# A nanobody against Enhancer of rudimentary homolog

The target was Enhancer of rudimentary homolog from Spirotrichea, a group of ciliates. The site comprised the faces of two helices and an adjoining strand, with acidic, basic and hydrophobic side chains close together.

Target sequence: MSATASTHTVVLLQFTEDENSRTYLDFDSINDALDGICQIYEQKLKVVNQDAQAITYDLCDLINYLDSIRDLSCLTYNDIQKTYIPHGRDWVKSKIYMSLKKQAK

Starting nanobody: QVQLVESGGGLAKPGGSLRLSCVATGTDGVIKGMGWYRQAPGKDRELVAEIRLYGGKNYADSVKGRFTISRDDAKNAVYLQMSDLKSEDTAVYYCNILVLSLEGGSFKNTFYWGQGTRVTVSS

In silico complex, binder last:
């Protein structure tokens, strides 16, 4: 069902205590948003570890990074209610875990 | 043992085209992402383009509209079609892949880098 895969999702971020670190990203689906959040961490790893032939991180590493972000939340569009549903950091972590579990199977 | 085989680099004139290819072998897991980075002498390695498992693409601003990334999951291959080449595109281009595996009940995400293929754009 392609319509259910197209849930517009807004990710709201403040990386540090500095209010100038506030930004947002938007995605066509929840899966794209979760992937985008993972990519933020992955890009930081690639910058820091440019000389390594291989770099490994596990879920614990990612969760620790997400917990280091000052504010992290998502808004997912509900087409029935015609409104955005807010989700906090714990929802993001749970969805990432479920996505990884599904992808690794 | 994961191996990345890059090809398609070489010499091009400004305005010309090249097509880079990278084939991954020996992966023990799902390839979540594939991409190309480049490094000019004396500079940091920078993202050129990346394509993710669900088809999401990300391009550096300097190459948008000129380069196109694609992947072939049956071959575990990623391609970079480079058009309207400029002298600023001269660099070593590195293939990068992200592999998701499950090891001892833990999810492991591993980035692998290729050895690089040189692209030179000059008159």
């Amino acid at each position: 069902m392609s319509a259910t895969a197209s849930t517009h999702t807004v990710v709201l971020l403040q990386f540090t205590e500095d209010e100038n670190s506030r930004t947002y990203l938007d995605f066509d689906s929840i899966n794209d948003a979760l992937d985008g959040i993972c990519q933020i961490y992955e890009q930081k790893l690639k910058v820091v570890n440019q000389d390594a032939q291989a770099i490994t991180y596990d879920l614990c590493d990612l969760i620790n990074y997400l917990d280091s972000i000052r504010d992290l939340s998502c808004l997912t569009y509900n087409d029935i209610q015609k409104t955005y549903i807010p989700h906090g950091r714990d929802w993001v972590k749970s969805k990432i875990y479920m996505s990884l579990k599904k992808q690794a199977k | 043992q994961v191996q990345l085989v890059e090809s398609g680099g070489g010499l091009a004139k400004p305005g010309g085209s090249l097509r880079l290819s990278c084939v991954a072998t020996g992966t023990d897991g799902v390839i979540k992402g594939m991409g190309w980075y480049r490094q000019a002498p004396g500079k940091d390695r920078e993202l050129v383009a990346e394509i993710r498992l669900y088809g999401g693409k990300n391009y550096a601003d300097s190459v948008k509209g000129r380069f196109t990334i694609s992947r072939d999951d049956a071959k575990n291959a990623v391609y970079l079609q480079m058009s309207d080449l400029k002298s600023e595109d001269t660099a070593v281009y590195y293939c990068n892949i992200l592999v998701l595996s499950l090891e001892g009940g833990s999810f492991k995400n591993t980035f692998y880098w290729g050895q690089g293929t040189r692209v030179t754009v000059s008159s």

Residues are numbered sequentially along each chain, not by an antibody scheme. Every structure and binding effect described here was computed, not measured. Each mutant was made from, and compared with, the working design, meaning the best one up to that point.

## 1. Phe107Ile and Phe111Glu

In the binder's CDR3, Phe107 lay against target Tyr97, Leu100, Lys101 and Ala104, and Phe111 against target Glu42, Lys46 and Tyr57. With Phe107Ile and Phe111Glu, predicted binding deteriorated. Ile107 turned to target Tyr57, Leu59 and Leu100, and Glu111 paired with target Lys46, but the binder shifted and its Tyr37 lost hydrogen bonds. The new salt bridge apparently could not offset these disturbances.

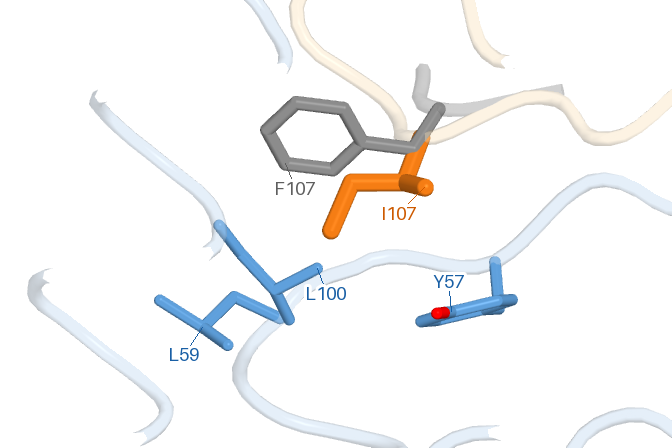
Phe107Ile near target Tyr57, Leu59 and Leu100, with the old binder superposed on the new pose (old side chain gray, new orange, target residues blue). The close-ups each come from a single predicted structure, whose polar contacts are dashed; the description keeps to bonds found in a majority of the models.

## 2. Tyr112Phe

Tyr112 in CDR3 rested on target Ala54. In the Tyr112Phe variant, predicted recognition was about equal to that of the working design. The ring kept its contact, suggesting that the hydroxyl contributed little.

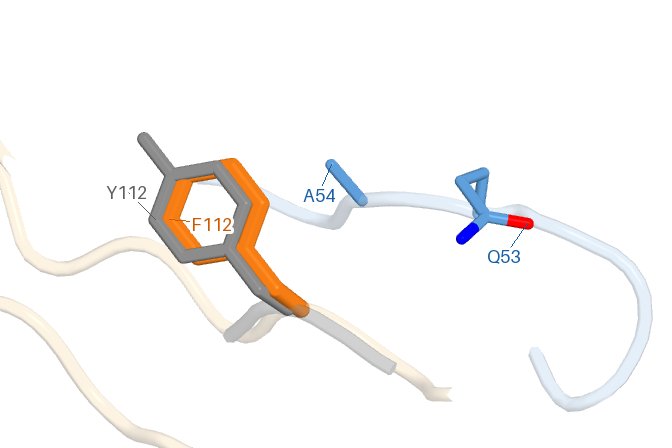
Tyr112Phe beside target Gln53 and Ala54.

## 3. Asn58Thr

Asn58 in CDR2 had no lasting contact with the target. Asn58Thr left the nanobody a stronger predicted binder and entered the working design. Thr58 only grazed target Gln39, too little to explain the gain.

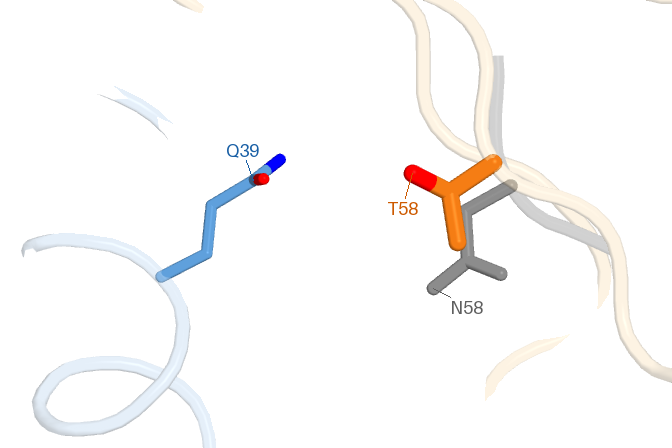
Asn58Thr beside target Gln39.

## 4. Arg52Tyr and Leu53Met

In CDR2, Arg52 formed salt bridges with target Asp35 and Glu42, while Leu53 touched target Gln103. With Arg52Tyr and Leu53Met, predicted affinity fell. Tyr52 lay against target Asp35 and Gln39 and hydrogen-bonded to Glu42, and Met53 kept the leucine's contact. Binder Glu50 lost its hydrogen bond to target Gln39, a possible cost that neither change could be blamed for alone.

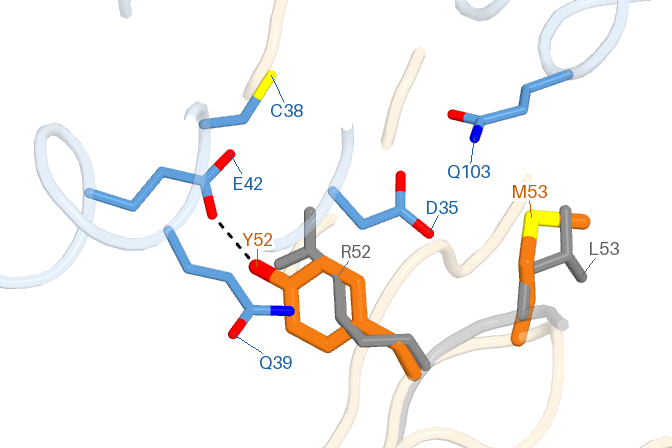
Arg52Tyr and Leu53Met with target Asp35, Gln39, Glu42 and Gln103.

## 5. Glu50Ser and Thr58His

Glu50 in CDR2 hydrogen-bonded to target Gln39, which Thr58 also brushed. The consequence of Glu50Ser and Thr58His was worse predicted binding. Neither new residue held a contact, so detachment from target Gln39 was a plausible cause.

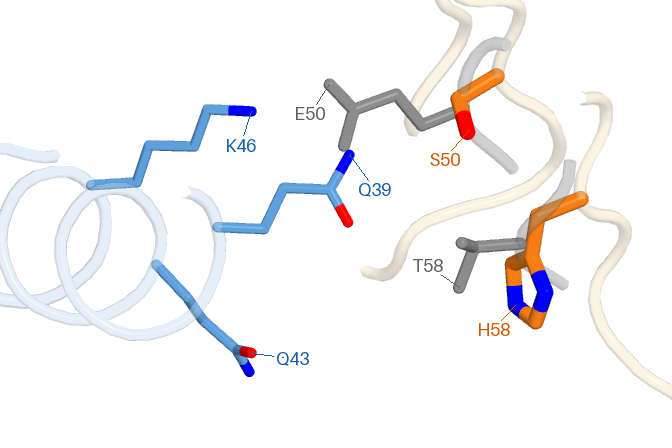
Glu50Ser and Thr58His near target Gln39, Gln43 and Lys46.

## 6. Thr110Leu

Thr110 in CDR3 hydrogen-bonded to Thr56 on the target strand. On introducing Thr110Leu, modelled binding deteriorated. Leucine only skimmed target Ile55 and Thr56, and its lack of a hydrogen-bonding group probably mattered.

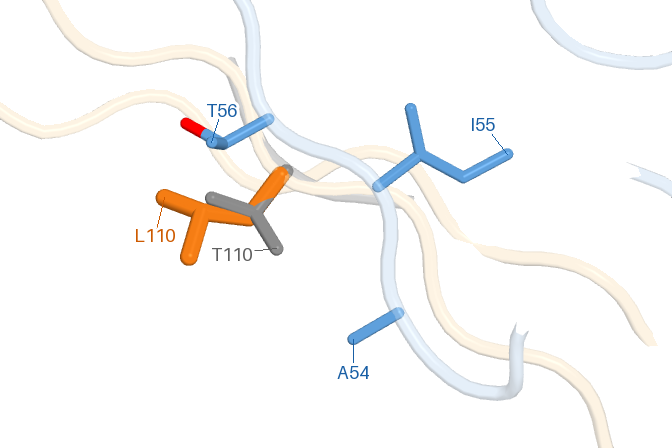
Thr110Leu beside target Ala54, Ile55 and Thr56.

## 7. Asn109Leu

Asn109 in CDR3 lay against target Tyr57, and their backbones were hydrogen-bonded. In the Asn109Leu variant, predicted recognition improved, and the change was kept. Both contacts persisted, and leucine probably suited the aromatic neighbour better than an amide did. In CDR1, Lys32 also gained a salt bridge to target Asp35 and a hydrogen bond to target Gln103.

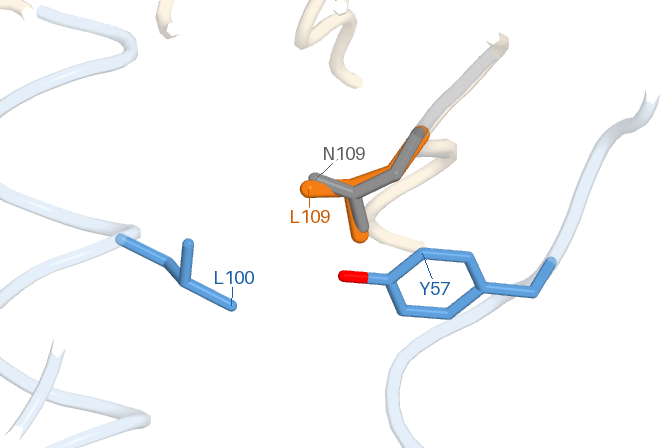
Asn109Leu beside target Tyr57 and Leu100.

## 8. Leu98Ala

Leu98 in CDR3 made only glancing contact with target Glu42. Leu98Ala left the nanobody a weaker predicted binder. Alanine fell short of the target; the leucine may have filled space at the interface or supported the loop.

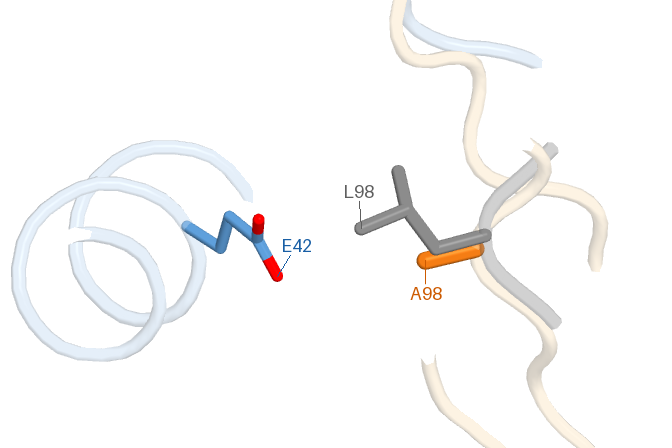
Leu98Ala near target Glu42.

## 9. Phe111Ile

Binder Phe111 touched target Glu42, Lys46 and Tyr57, with a backbone hydrogen bond to Ile55. With Phe111Ile, predicted affinity stayed about where it was, and the change was not adopted. Isoleucine kept the backbone bond and nestled against target Glu42, Lys46 and Ile55, so an aromatic ring seemed unnecessary.

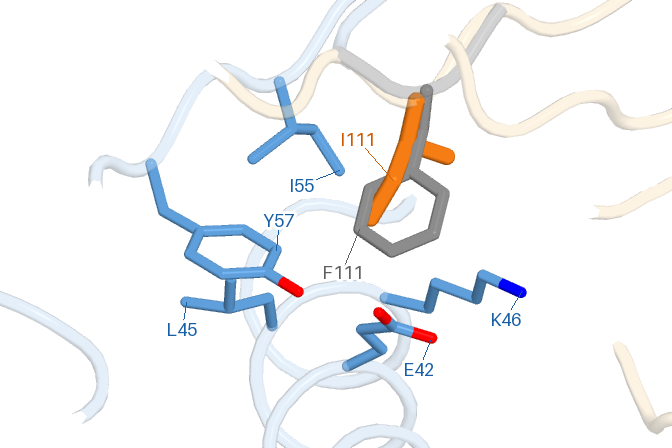
Phe111Ile among target Glu42, Leu45, Lys46, Ile55 and Tyr57.

## 10. Asn96Gln and Phe111Lys

Asn96 in CDR3 hydrogen-bonded to target Lys46, against which binder Phe111 also lay. Under Asn96Gln and Phe111Lys, predicted binding worsened greatly. Gln96 lost contact, Lys111 moved to target Ala52 and Gln53, and the binder shifted. Losing a partner of target Lys46 and placing a like charge nearby could both have contributed.

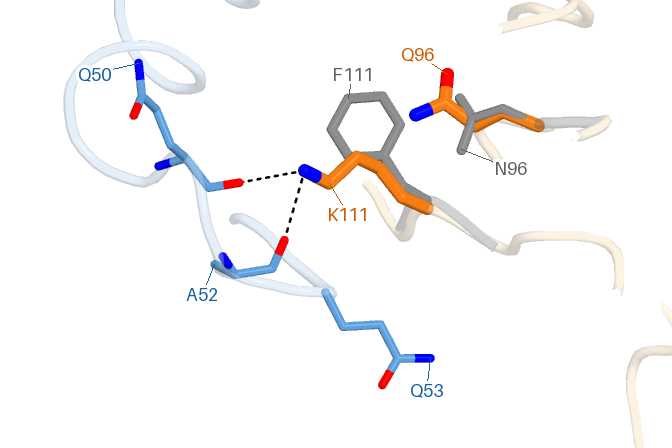
Phe111Lys and Asn96Gln with target Gln50, Ala52 and Gln53, the old binder superposed on the new pose.

## 11. Leu53Thr and Phe107Asn

Binder Leu53 touched target Gln103, and binder Phe107 covered target Leu59, Tyr97, Leu100, Lys101 and Ala104. With Leu53Thr and Phe107Asn, computed binding deteriorated sharply. Both smaller, polar replacements made only faint contact. Uncovering the largely hydrophobic patch was a likely cost, although the changes were not separated.

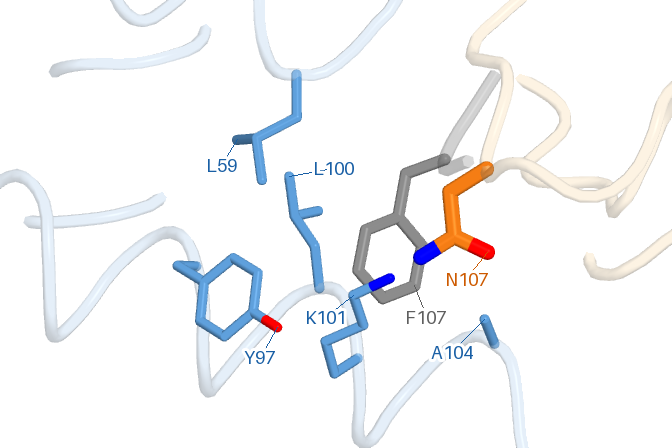
Phe107Asn near target Leu59, Tyr97, Leu100, Lys101 and Ala104.

## 12. Leu98Tyr

Binder Leu98 sat at the fringe of target Glu42. In the Leu98Tyr variant, predicted recognition was far poorer. Tyr98 hydrogen-bonded to target Gln39, but binder Lys32 lost hold of target Leu100 and Gln103. Since alanine had also fared worse, the position seemed to suit an intermediate size.

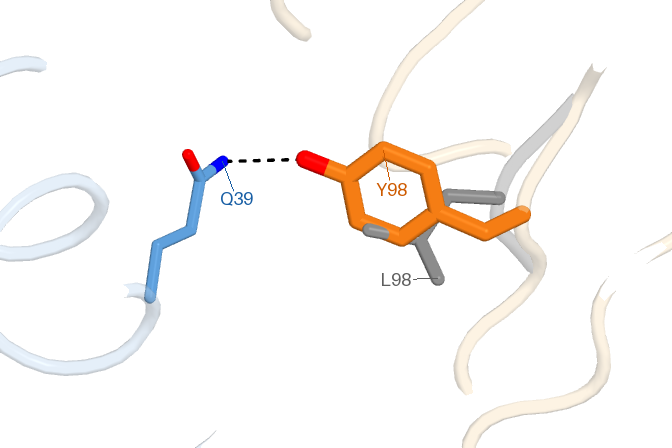
Leu98Tyr beside target Gln39, the old binder superposed on the new pose.

## 13. Leu53Gln and Phe111Leu

Binder Leu53 met target Gln103, while binder Phe111 met target Glu42, Lys46 and Tyr57. Leu53Gln with Phe111Leu left a weaker predicted binder. Gln53 scarcely reached target Gln103, whereas Leu111 fitted against target Leu45, Lys46 and Ile55. Looser packing around target Gln103 may have mattered, but either change could have been responsible.

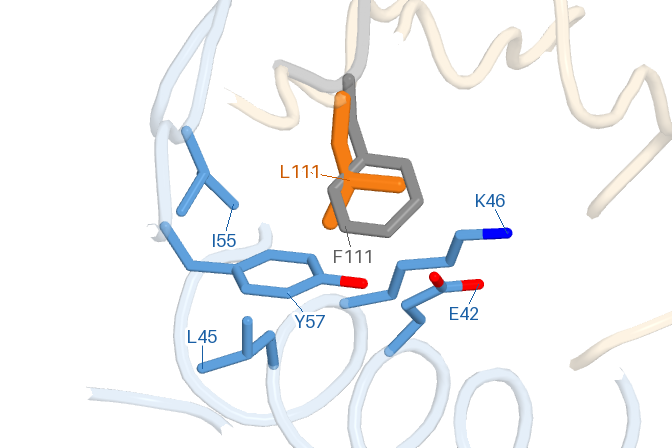
Phe111Leu among target Glu42, Leu45, Lys46, Ile55 and Tyr57.

## 14. Glu50Val

Binder Glu50 hydrogen-bonded to target Gln39 but lay near the like charge of target Glu42. With Glu50Val, predicted affinity fell. Valine merely brushed target Gln39, suggesting that the glutamate's polar contacts outweighed any repulsion.

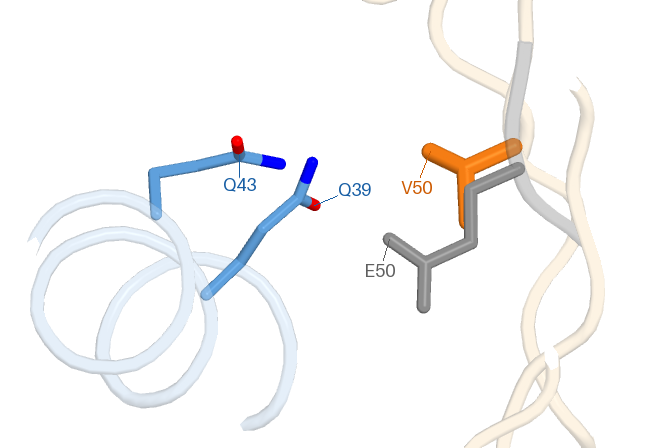
Glu50Val near target Gln39 and Gln43.

## 15. Thr110His

Binder Thr110 touched and hydrogen-bonded to target Thr56. When Thr110His was examined, predicted binding roughly held, and threonine stayed in the working design. Histidine preserved both interactions. Set beside the leucine mutant, this implied that hydrogen bonding mattered more than size.

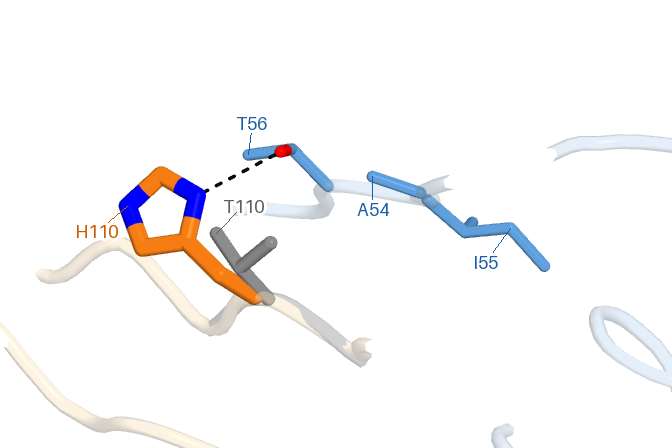
Thr110His beside target Ala54, Ile55 and Thr56.

## 16. Phe111Arg

Binder Phe111 lay across target Glu42, Lys46 and Tyr57. On introducing Phe111Arg, modelled binding deteriorated. Arginine formed a salt bridge with target Glu42, but the ring's packing vanished, as did the hydrogen bonds from binder Tyr37 to target Gln43 and Lys46. The position appeared to favor nonpolar packing over charge pairing.

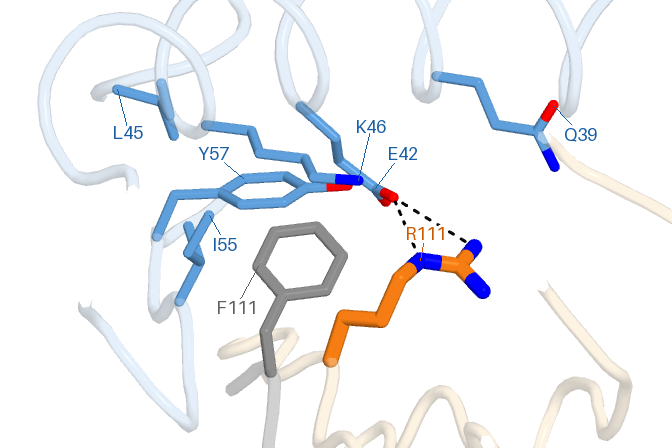
Phe111Arg among target Gln39, Glu42, Leu45, Lys46, Ile55 and Tyr57.

## 17. Gly56Arg and Phe111Ile

Gly56 in CDR2 just reached target Asp32, and binder Phe111 still touched target Glu42, Lys46 and Tyr57. In the Gly56Arg and Phe111Ile variant, predicted recognition improved, and both changes were kept. Arg56 lay along target Phe27 and Asp32, with a salt bridge to Asp35 and a hydrogen bond to Gln39. Ile111 contacted target Glu42, Leu45 and Lys46. Because Phe111Ile alone had been neutral, the arginine probably supplied the gain.

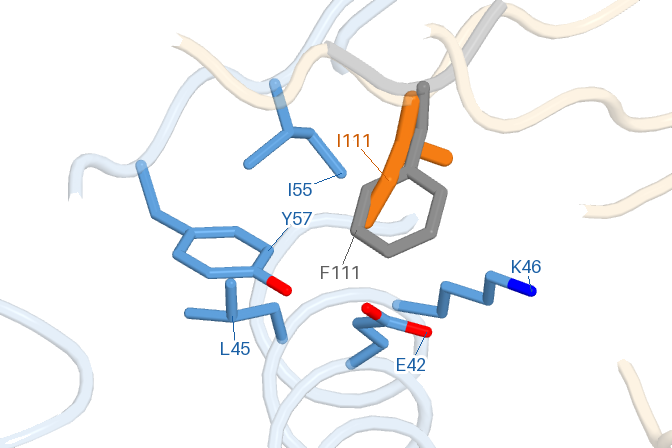
Phe111Ile among target Glu42, Leu45, Lys46, Ile55 and Tyr57.

## 18. Arg56Tyr

Binder Arg56 combined packing with polar bonds to target Asp35 and Gln39. Arg56Tyr left an about equally good predicted binder and was not adopted. Tyrosine covered target Phe27, Asp32, Asp35 and Gln39 without those bonds, suggesting that filling the space counted for more than charge.

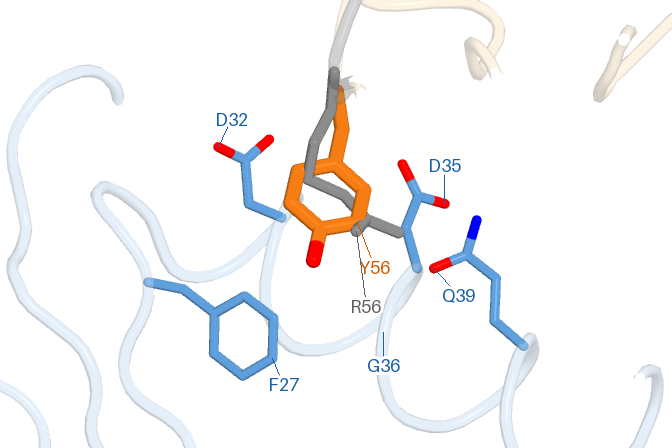
Arg56Tyr against target Phe27, Asp32, Asp35 and Gln39.

## 19. Arg52Gly

Binder Arg52 touched target Gln39 and formed salt bridges with target Asp35 and Glu42. With Arg52Gly, predicted affinity stayed about where it was, and arginine was retained. Glycine made no lasting contact, and binder Arg56 lost its polar bonds, while binder Tyr54 gained a hydrogen bond to target Gln103. The salt bridges seemed dispensable in this design.

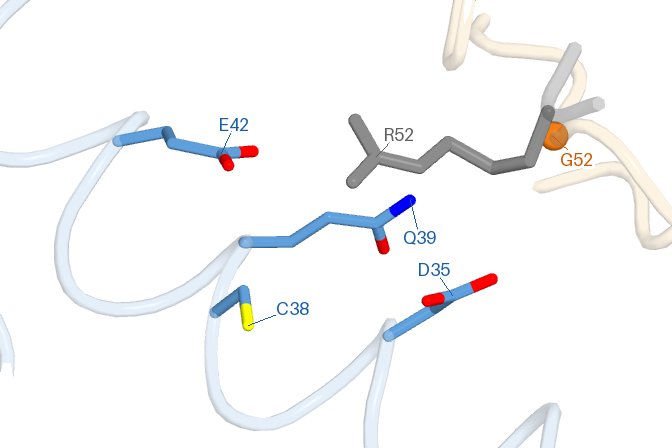
Arg52Gly near target Asp35, Gln39 and Glu42.

## What the predictions favored

The best design was mutant 17, carrying Gly56Arg, Asn58Thr, Asn109Leu and Phe111Ile. It was predicted to bind far better than the starting nanobody, with a confidently modelled interface.

Final nanobody: QVQLVESGGGLAKPGGSLRLSCVATGTDGVIKGMGWYRQAPGKDRELVAEIRLYGRKTYADSVKGRFTISRDDAKNAVYLQMSDLKSEDTAVYYCNILVLSLEGGSFKLTIYWGQGTRVTVSS

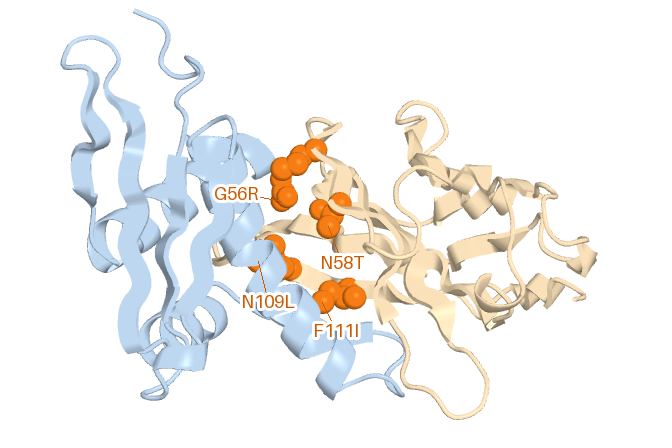
The final complex, with the target pale blue, the binder pale orange and side chains differing from the start as orange spheres.

The predictions favored a CDR3 paired with the target strand, through backbone bonds from binder positions 109, 111 and 113 to target Tyr57, Ile55 and Gln53. Along it, the preferred side chains were leucine at 109, a hydrogen-bonding residue at 110, and phenylalanine or isoleucine at 111. Binder Phe107 covered the hydrophobic helical patch, and leucine suited position 98. Binder Tyr37 and Asn96 held target Lys46.

In CDR2, the predictions favored Glu50 and Thr58 facing target Gln39, and a large residue, arginine or tyrosine, at 56. Charge at 111, a much smaller or larger residue at 98, and loss of hydrogen bonding at 50 or 110 were disfavored. Replacing binder Leu53 or Phe107 also accompanied predicted losses, though only in paired changes. Extra salt bridges were no reliable guide, especially where they displaced nonpolar packing.